# Fitting a nanobody to a Fis-like DNA-binding protein

The target is a putative Fis-like DNA-binding protein from bacteria, possibly one domain of it. The site mixes two kinds of surface. Leucines, a valine, an alanine and tyrosines on its helices offer a greasy patch, while several glutamates close by carry negative charge. A binder must bury oily side chains against the first and bring positive charge to the second, all with loops that fit the surface. No protein described here has been made or tested: structures and binding effects alike are computed.

Target sequence: MAKSARNKTPVKKHSAPRTGAATVRVKNPPLRDYTEEALQKYFGDLNGHRPGDLYELVLGEIEEPLFKTVLDYTKGNQSVAAEILGINRATLRKKLRHYQLLG

Starting nanobody sequence: EVQLVESGGGLVQAGGFLRLSCELRGSSYSIRNMAWFRQAPGKEREFVAGMFGVIIYAEFVKGRFTISRDNAKSTVYLQMSSLKPEDTAIYFCARLLFFGISENSLDYYYWGRGTQVTVSS

Predicted structure:
Amino acid sequence: MAKSARNKTPVKKHSAPRTGAATVRVKNPPLRDYTEEALQKYFGDLNGHRPGDLYELVLGEIEEPLFKTVLDYTKGNQSVAAEILGINRATLRKKLRHYQLLG
Amino acid sequence: EVQLVESGGGLVQAGGFLRLSCELRGSSYSIRNMAWFRQAPGKEREFVAGMFGVIIYAEFVKGRFTISRDNAKSTVYLQMSSLKPEDTAIYFCARLLFFGISENSLDYYYWGRGTQVTVSS
């Protein structure tokens, strides 16, 4: 089953409603705050283990879909994709190879 | 759309071996932030092993299981040895919503359907 009882979290199900706000347009914490909180919890949960591959562990969740989406937008044109991303083409190609998106 | 597909379960004698596989389909994302859980009849799902930039095993594993991955095949594995009747359960693979270390099944967003492991005495 692609879905268990808990595999999709609703946008909100109540724990703590945001009260007192005149406009509540965002139901989730900002990505930057969520990322920081998740990192703090991660380090607290290591229990003496030594972390490895933390850059990929965290940034892969953002970077991989970013590169895939931009490549789709440019129909595979890596030069245009690099321009949109604001990185040089050699850097982009290295990242695409790392994520196995050269295909 | 991400789909997790477990395989490799079956019936095995106590002391035996199995290797479970979990293939990520419908996505090109590398294997990370993933874990194996198991659920015996009438019990809650319990954490078995996970890959979070560090490999974490539940206490009951006691060196009998090894989690690994093959990113080229978009597959995570659970190599099980020295199997006991108590290991009889449906085994699920799952992926965290974002990243982290968690033995709590409620922190996992994507789940497979599971593969049955039955260990006879």
């Amino acid at each position: 089953m692609a879905k268990s009882a808990r595999n999709k979290t609703p946008v909100k199900k109540h724990s703590a409603p945001r009260t007192g706000a005149a406009t509540v347009r965002v139901k989730n914490p900002p990505l930057r705050d969520y990322t920081e909180e998740a990192l703090q919890k991660y380090f607290g949960d290591l229990n003496g283990h030594r972390p490895g591959d933390l850059y990929e562990l965290v940034l892969g969740e953002i970077e991989e879909p970013l590169f895939k989406t931009v490549l789709d937008y440019t129909k595979g044109n890596q030069s245009v994709a690099a321009e949109i991303l604001g990185i040089n083409r050699a850097t982009l190609r290295k990242k695409l190879r790392h994520y196995q998106l050269l295909g | 759309e991400v789909q997790l597909v477990e395989s490799g379960g079956g019936l095995v004698q106590a002391g035996g071996f199995l290797r479970l596989s979990c293939e990520l389909r419908g996505s090109s994302y590398s294997i990370r932030n993933m874990a194996w859980f198991r659920q015996a009849p009438g019990k809650e799902r319990e954490f078995v092993a996970g890959m979070f930039g560090v490999i974490i095993y539940a206490e009951f594993v006691k060196g009998r299981f090894t989690i690994s991955r093959d990113n080229a095949k978009s597959t995570v594995y659970l190599q099980m040895s020295s199997l006991k009747p108590e290991d009889t359960a449906i085994y699920f693979c799952a992926r965290l919503l974002f990243f982290g270390i968690s033995e709590n099944s409620l922190d996992y967003y994507y789940w497979g359907r599971g593969t049955q492991v039955t260990v006879s005495s």

Residues are numbered sequentially along each chain, not by an antibody scheme. In the starting model, the nanobody's first binding loop (CDR1) lies near target residues L57 to E64, with R32 beside the acids. The second (CDR2) runs past Y42, H49 and G52. The third (CDR3) places F98, F99 and I101 on the greasy patch.

1. The first mutant was S28R/R32Y/L106I/Y109H. In CDR1, the binder's R32 paired with target E61 and E64, and its side chain also hydrogen-bonded to the backbone of G60. S28 only grazed E64 and K68, while L106 and Y109, in CDR3, had no steady contact. Predicted binding was reduced. No dependable pose was modelled, so the contacts cannot assign blame, though tyrosine does lack the positive charge that arginine offered those glutamates.

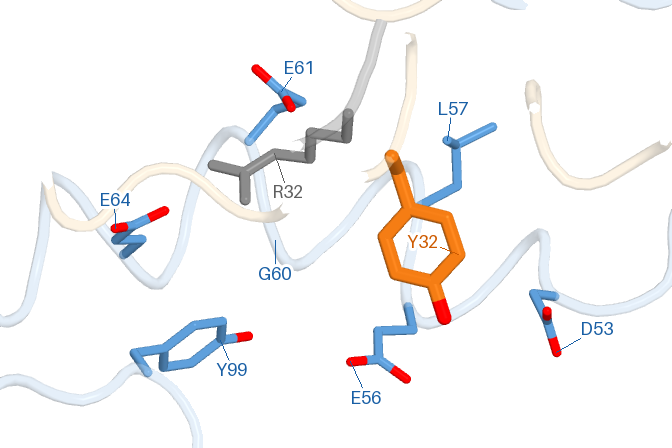
R32Y in close-up, with the old side chain gray, the new one orange and target residues including L57, G60, E61 and E64 blue. Only one of the repeated predictions is pictured each time, with dashes for its possible hydrogen bonds; the text counts only contacts that most of the models share.

2. Next came F52Y/G53S/Y108E/Y109E, again made from the starting sequence, which was still the parent. F52 and G53 sit in CDR2, where their backbones hydrogen-bonded to target Y42 and G52; the two CDR3 tyrosines had no steady partner. Computed binding went down by a large margin. The mutant gave no reliable pose, and with four changes made together, the cause stays open.

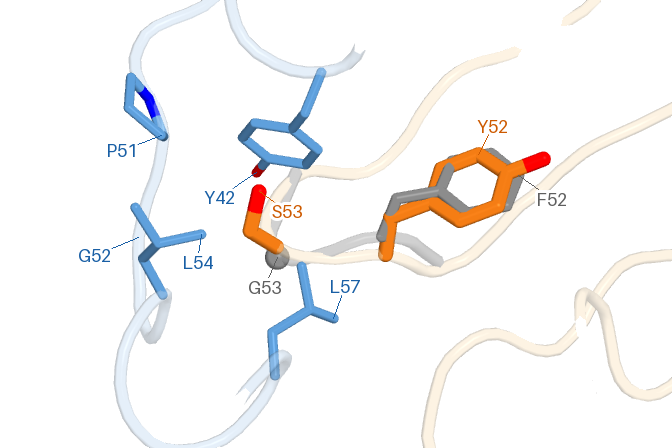
G53S and F52Y, with the mutant laid onto the earlier design's pose, near target Y42, P51, G52, L54 and L57.

3. R32K tested the CDR1 arginine on its own. In the parent sequence, R32 lay against L57, G60 and E61, with salt bridges to E61 and E64. The change is predicted to be deleterious. K32 still rested on L57 and G60, but both salt bridges were gone, as was the N33 side chain's hydrogen bond to the backbone of L57. Lysine keeps the positive charge, so the likely loss is arginine's broader charged group, which can engage several partners at once.

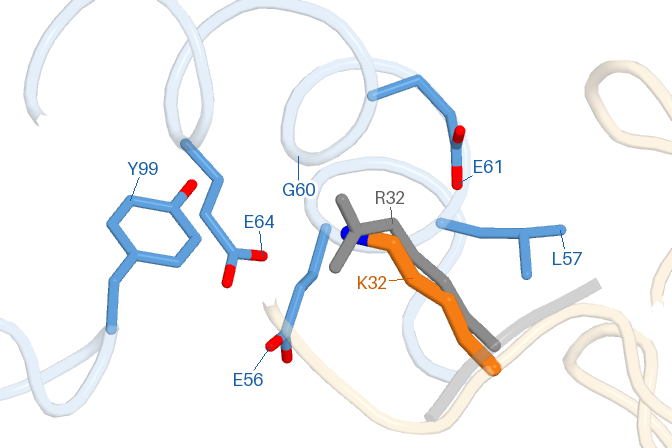
R32K in close-up, with target E56, L57, G60, E61, E64 and Y99.

4. I55P changed a CDR2 residue that merely brushed target H49. Predicted binding was unchanged, and the parent sequence stayed in place. P55 brushed H49 just as lightly, while the binder's framework residue R69 gained a salt bridge with E56. The side chain at 55 probably matters little here because it has so little contact to lose.

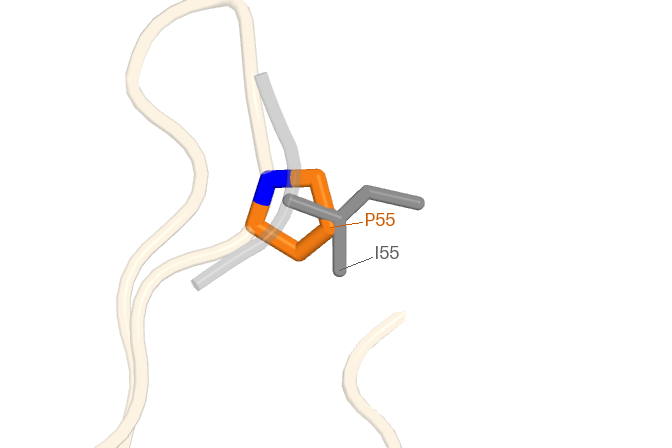
I55P in close-up, where no target residue is close enough to be drawn.

5. The mutant Y29W/N33S/I101F/Y109V touched two loops. In CDR1, Y29 lay against E64 and P65, and N33 bonded to E61 and to the backbone of L57. In CDR3, I101 nestled against Y42, D45 and L46, while Y109 had no steady contact. The combination is predicted to destabilize the complex. The pose shifted, W29 and S33 found no steady partners, and F101 kept Y42 and D45 but not L46. Serine's shorter side chain may not reach where asparagine did, though the other changes could be as much to blame.

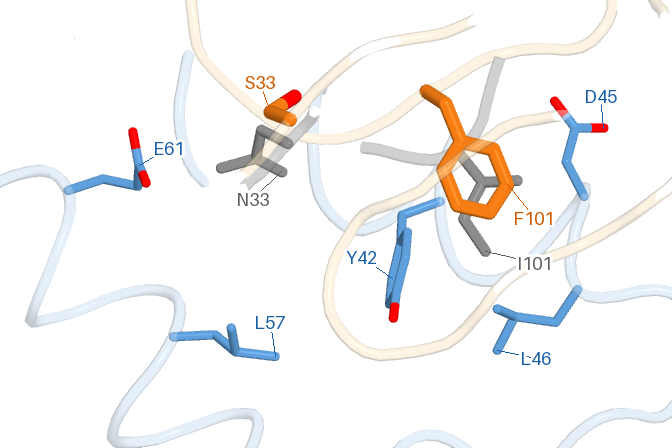
I101F and N33S in close-up, with target Y42, D45, L46, L57 and E61.

6. F52L/G53A/F99D/Y108S combined two CDR2 changes with two in CDR3. F52 and G53 made the backbone bonds to Y42 and G52 already described, F99 was buried against T35, A38, L39 and V58, and Y108 had no steady contact. Computed binding fell sharply, with no trustworthy pose. An acid in place of F99 would put negative charge against a greasy surface, a plausible contributor that this mutant cannot isolate.

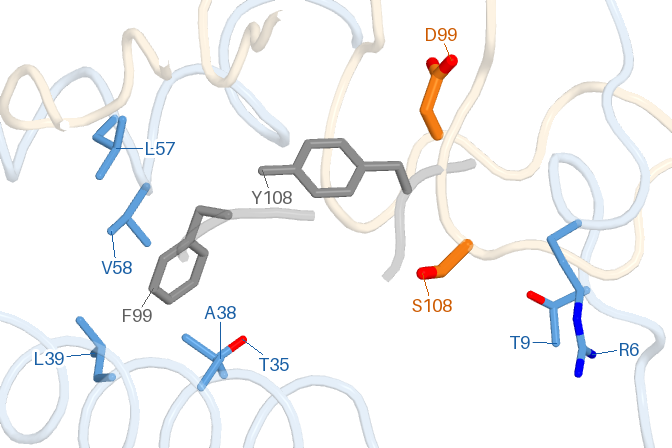
F99D and Y108S, with the mutant laid onto the earlier design's pose, near target T35, A38, L39, L57 and V58.

7. S30R was a single change in CDR1, where the backbone of S30 hydrogen-bonded to E64. Predicted binding is improved, and R30 was carried into a new parent sequence. The arginine formed a salt bridge with E56, hydrogen-bonded to H98 and lay along Y99. S28 and Y29 gained hydrogen bonds too, although R95 in CDR3 lost its salt bridge with E61. The gain probably comes from a long, positive side chain meeting an acid that serine could not engage.

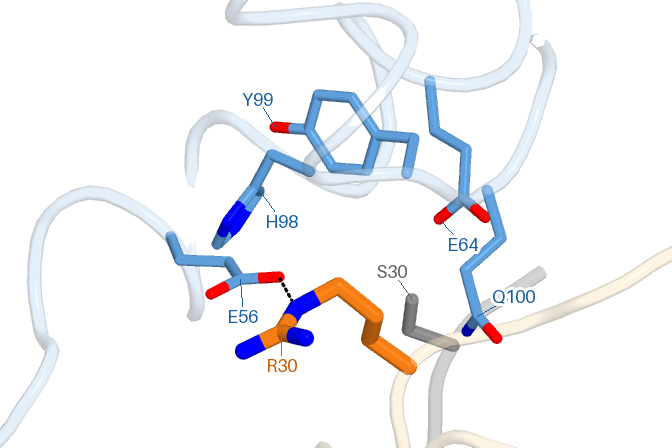
S30R in close-up, with target E56, E64, H98, Y99 and Q100.

8. With R30 in place, R32K returned alongside I55H, Y108F and Y109N. R32 now formed salt bridges with E56, E61 and E64; I55 grazed H49, Y108 grazed K8, and Y109 had no steady contact. The mutant is predicted to be strongly deleterious. No firm pose emerged, but the result agrees with the earlier single change from arginine to lysine, which also lowered computed binding.

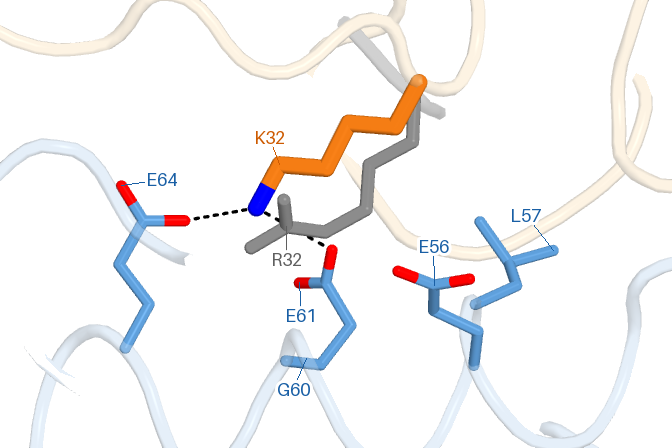
R32K in close-up, with target E56, L57, G60, E61 and E64.

9. I55N/I56L/F98I/L106R spanned CDR2 and CDR3. F98 was the best-connected of the four, set among L31, Y34, T35, E61 and I62. I56 leaned on H49, I55 touched it lightly, and L106 grazed R6. Computed binding went down. In a shifted pose, L56 kept H49, but I98 held only Y34, and R30 lost its hydrogen bond to H98. Isoleucine is smaller than phenylalanine and not aromatic, which may explain the thinner contact, though not necessarily the whole result.

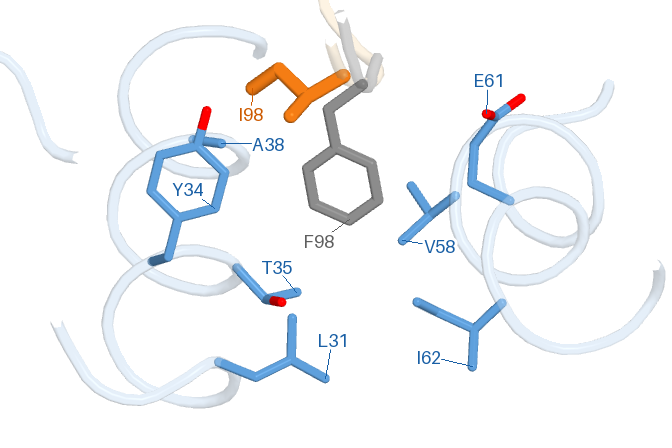
F98I in close-up, with target L31, Y34, T35, A38, V58, E61 and I62.

10. F52W enlarged a CDR2 side chain whose backbone bonded to Y42. The change is predicted to be beneficial, and W52 joined R30 in the parent sequence. The backbone bond to Y42 stayed. Elsewhere, R32 regained its contact with E61 and R95 its salt bridge, while S28 and Y29 lost the hydrogen bonds they had gained with R30. The tryptophan side chain made no steady contact of its own, so the benefit may be indirect, through the restored charge pairing at E61.

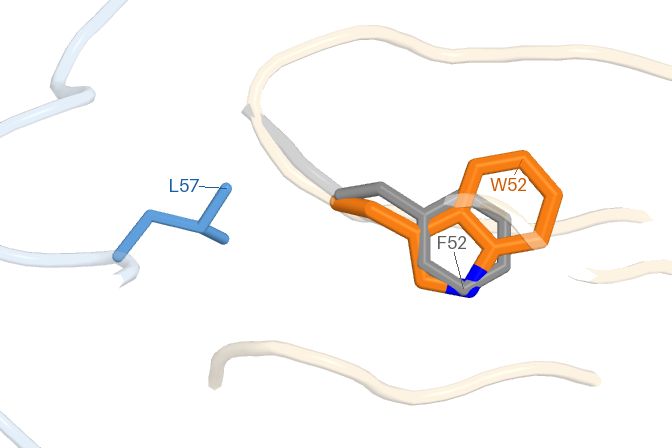
F52W in close-up, with target L57.

11. G53Y placed a large aromatic next to that tryptophan, at the CDR2 glycine whose backbone bonded to the backbone of G52. Predicted binding was greatly reduced. Y53 gained contacts with L46, P51, L54 and L57, yet the pose shifted, the bond to G52 disappeared, and R30 came away from H98 and Y99. The likely problem is bulk: room for the tyrosine was found at the expense of contacts elsewhere.

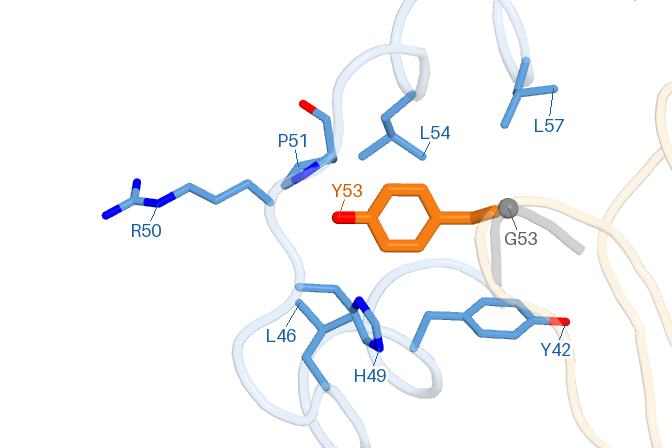
G53Y, with the old binder laid onto the new pose, near target Y42, L46, P51, L54 and L57.

12. F98G stripped the side chain from a CDR3 phenylalanine that lay against Y34, T35 and E61. It is predicted to destabilize the complex severely, and no convincing pose remained. Glycine has no side chain to cover the greasy surface, and it also makes a loop more flexible; either could contribute.

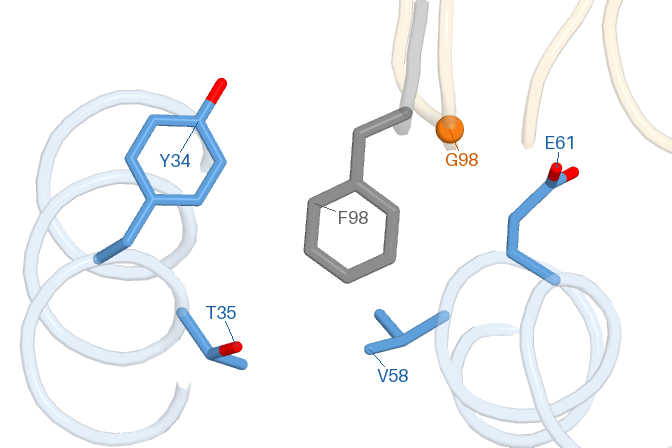
F98G, with the mutant laid onto the earlier design's pose, near target Y34, T35, V58 and E61.

13. G53T/V54H/R95H/F99L altered four contact residues at once. G53 held its backbone bond to G52, V54 sat against H49 and P51, R95 paired with E61, and F99 filled a pocket formed by T35, A38, L39, L57 and V58. Computed binding dropped steeply, without a dependable pose. Histidine is usually a weaker positive partner for a glutamate than arginine is, but the loss cannot be pinned on any one change.

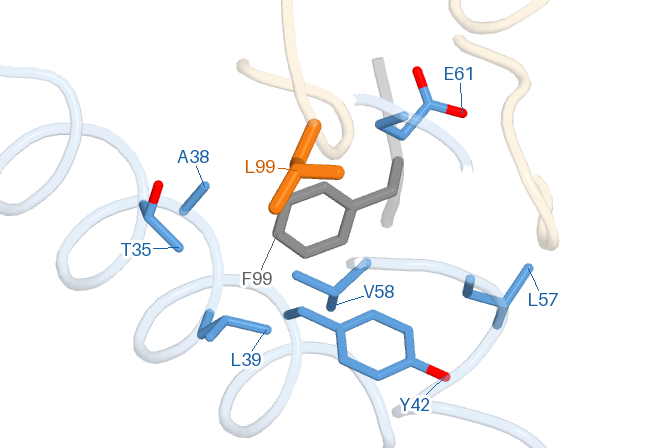
F99L in close-up, with target T35, A38, L39, L57, V58 and E61.

14. G100M replaced a CDR3 glycine that only skimmed Y42, between the buried F99 and I101. The effect on predicted binding was strongly negative. M100 skimmed K41 and Y42, and S28 and Y29 regained hydrogen bonds, but R32 lost its salt bridge with E56 and its contact with E61. These shifts only partly explain so large a drop; the added bulk may also disturb the loop.

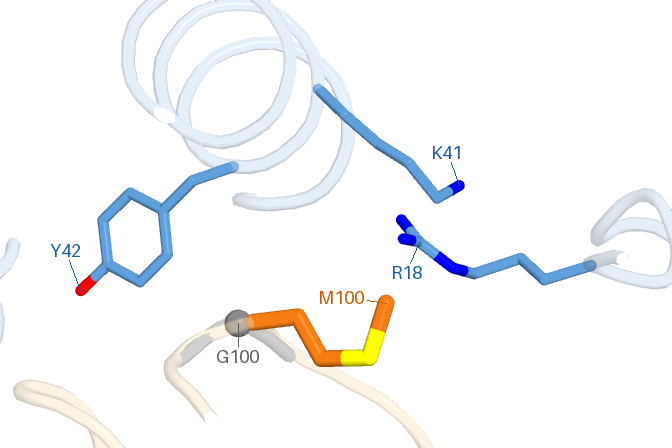
G100M, with the old binder laid onto the new pose, near target R18, K41 and Y42.

15. Y29H/I31P/I55D/I56M made two changes in CDR1 and two in CDR2. Y29 skimmed E64 and K68, I31 had no steady contact, I55 brushed H49, and I56 rested on it. Together they are predicted to stabilize the complex, and all four entered the parent sequence. H29 met Q100 and made a backbone bond to E64, S28 also bonded to E64, and M56 reached L46 as well as H49. R32 gave up its salt bridge with E56. Methionine's long, flexible side chain may suit that greasy spot, but the four contributions cannot be separated.

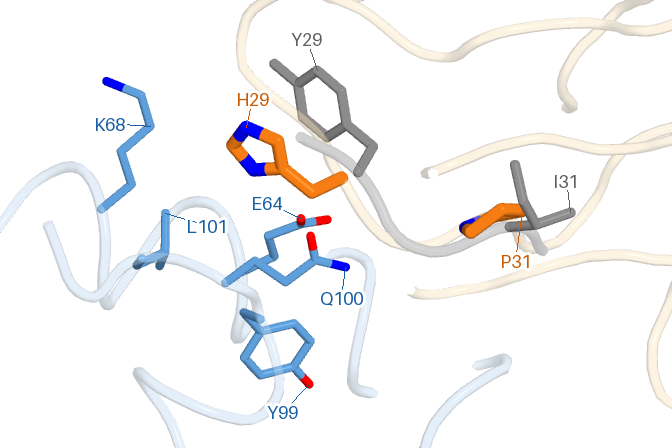
Y29H and I31P in close-up, with target E64, K68, Y99, Q100 and L101.

16. S27G/G53L/V54P/D55E was built on that new parent. S27 lay against K68 in CDR1; in CDR2, G53 kept its backbone bond to G52, V54 touched H49 and P51, and D55 brushed H49. Predicted binding was much reduced, with no reliable pose. Leucine adds bulk at 53, where tyrosine alone had already been costly, so crowding is one possible cause among the four changes.

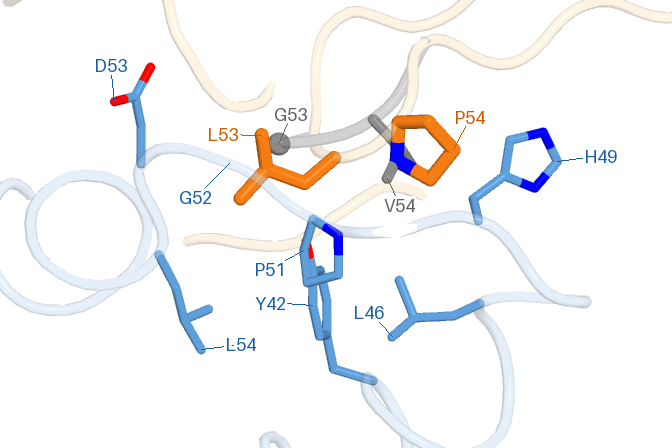
G53L and V54P, with the mutant laid onto the earlier design's pose, near target H49, P51, G52, D53 and L54.

The overall best design is therefore the parent sequence from the fifteenth mutant, carrying Y29H, S30R, I31P, F52W, I55D and I56M. Its predicted binding is far better than that of the start, and its modelled interface is held with moderate confidence.

Final nanobody sequence: EVQLVESGGGLVQAGGFLRLSCELRGSSHRPRNMAWFRQAPGKEREFVAGMWGVDMYAEFVKGRFTISRDNAKSTVYLQMSSLKPEDTAIYFCARLLFFGISENSLDYYYWGRGTQVTVSS

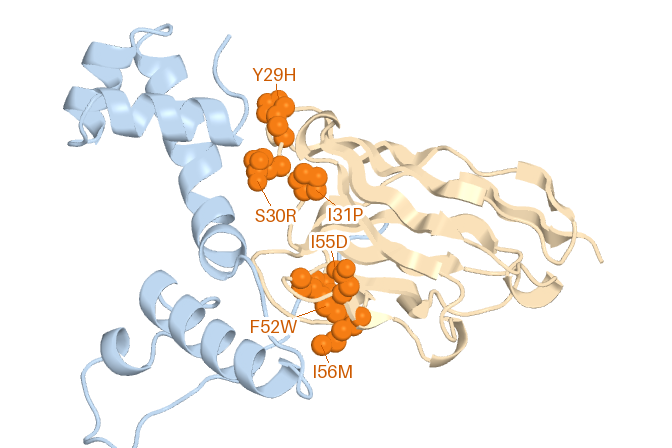
The whole final complex, with the target pale blue, the binder pale orange and the side chains that differ from the start shown as orange spheres.

What does this target want from a binder? The predictions favor arginines facing its acids. R30 pairs with E56, and R32 with E61 and E64; lysine at 32 was costly even alone, so positive charge by itself does not seem to be enough. R95 also pairs with E61, but was altered only in company.

On the greasy patch, the predictions favor a large aromatic at 98, where glycine alone was very costly. F99 and I101 fill neighboring hydrophobic spots and look worth keeping, though their replacements were never tested alone. In CDR2, tryptophan at 52 helped by itself, and methionine at 56 came with a helpful group.

The glycines deserve equal care. Tyrosine at 53 and methionine at 100 each caused a large predicted loss alone, and every other replacement of G53 sat in a mutant that fared much worse. Bulk at either position is best avoided. Position 55, which barely meets the target, looks more forgiving: proline there changed nothing.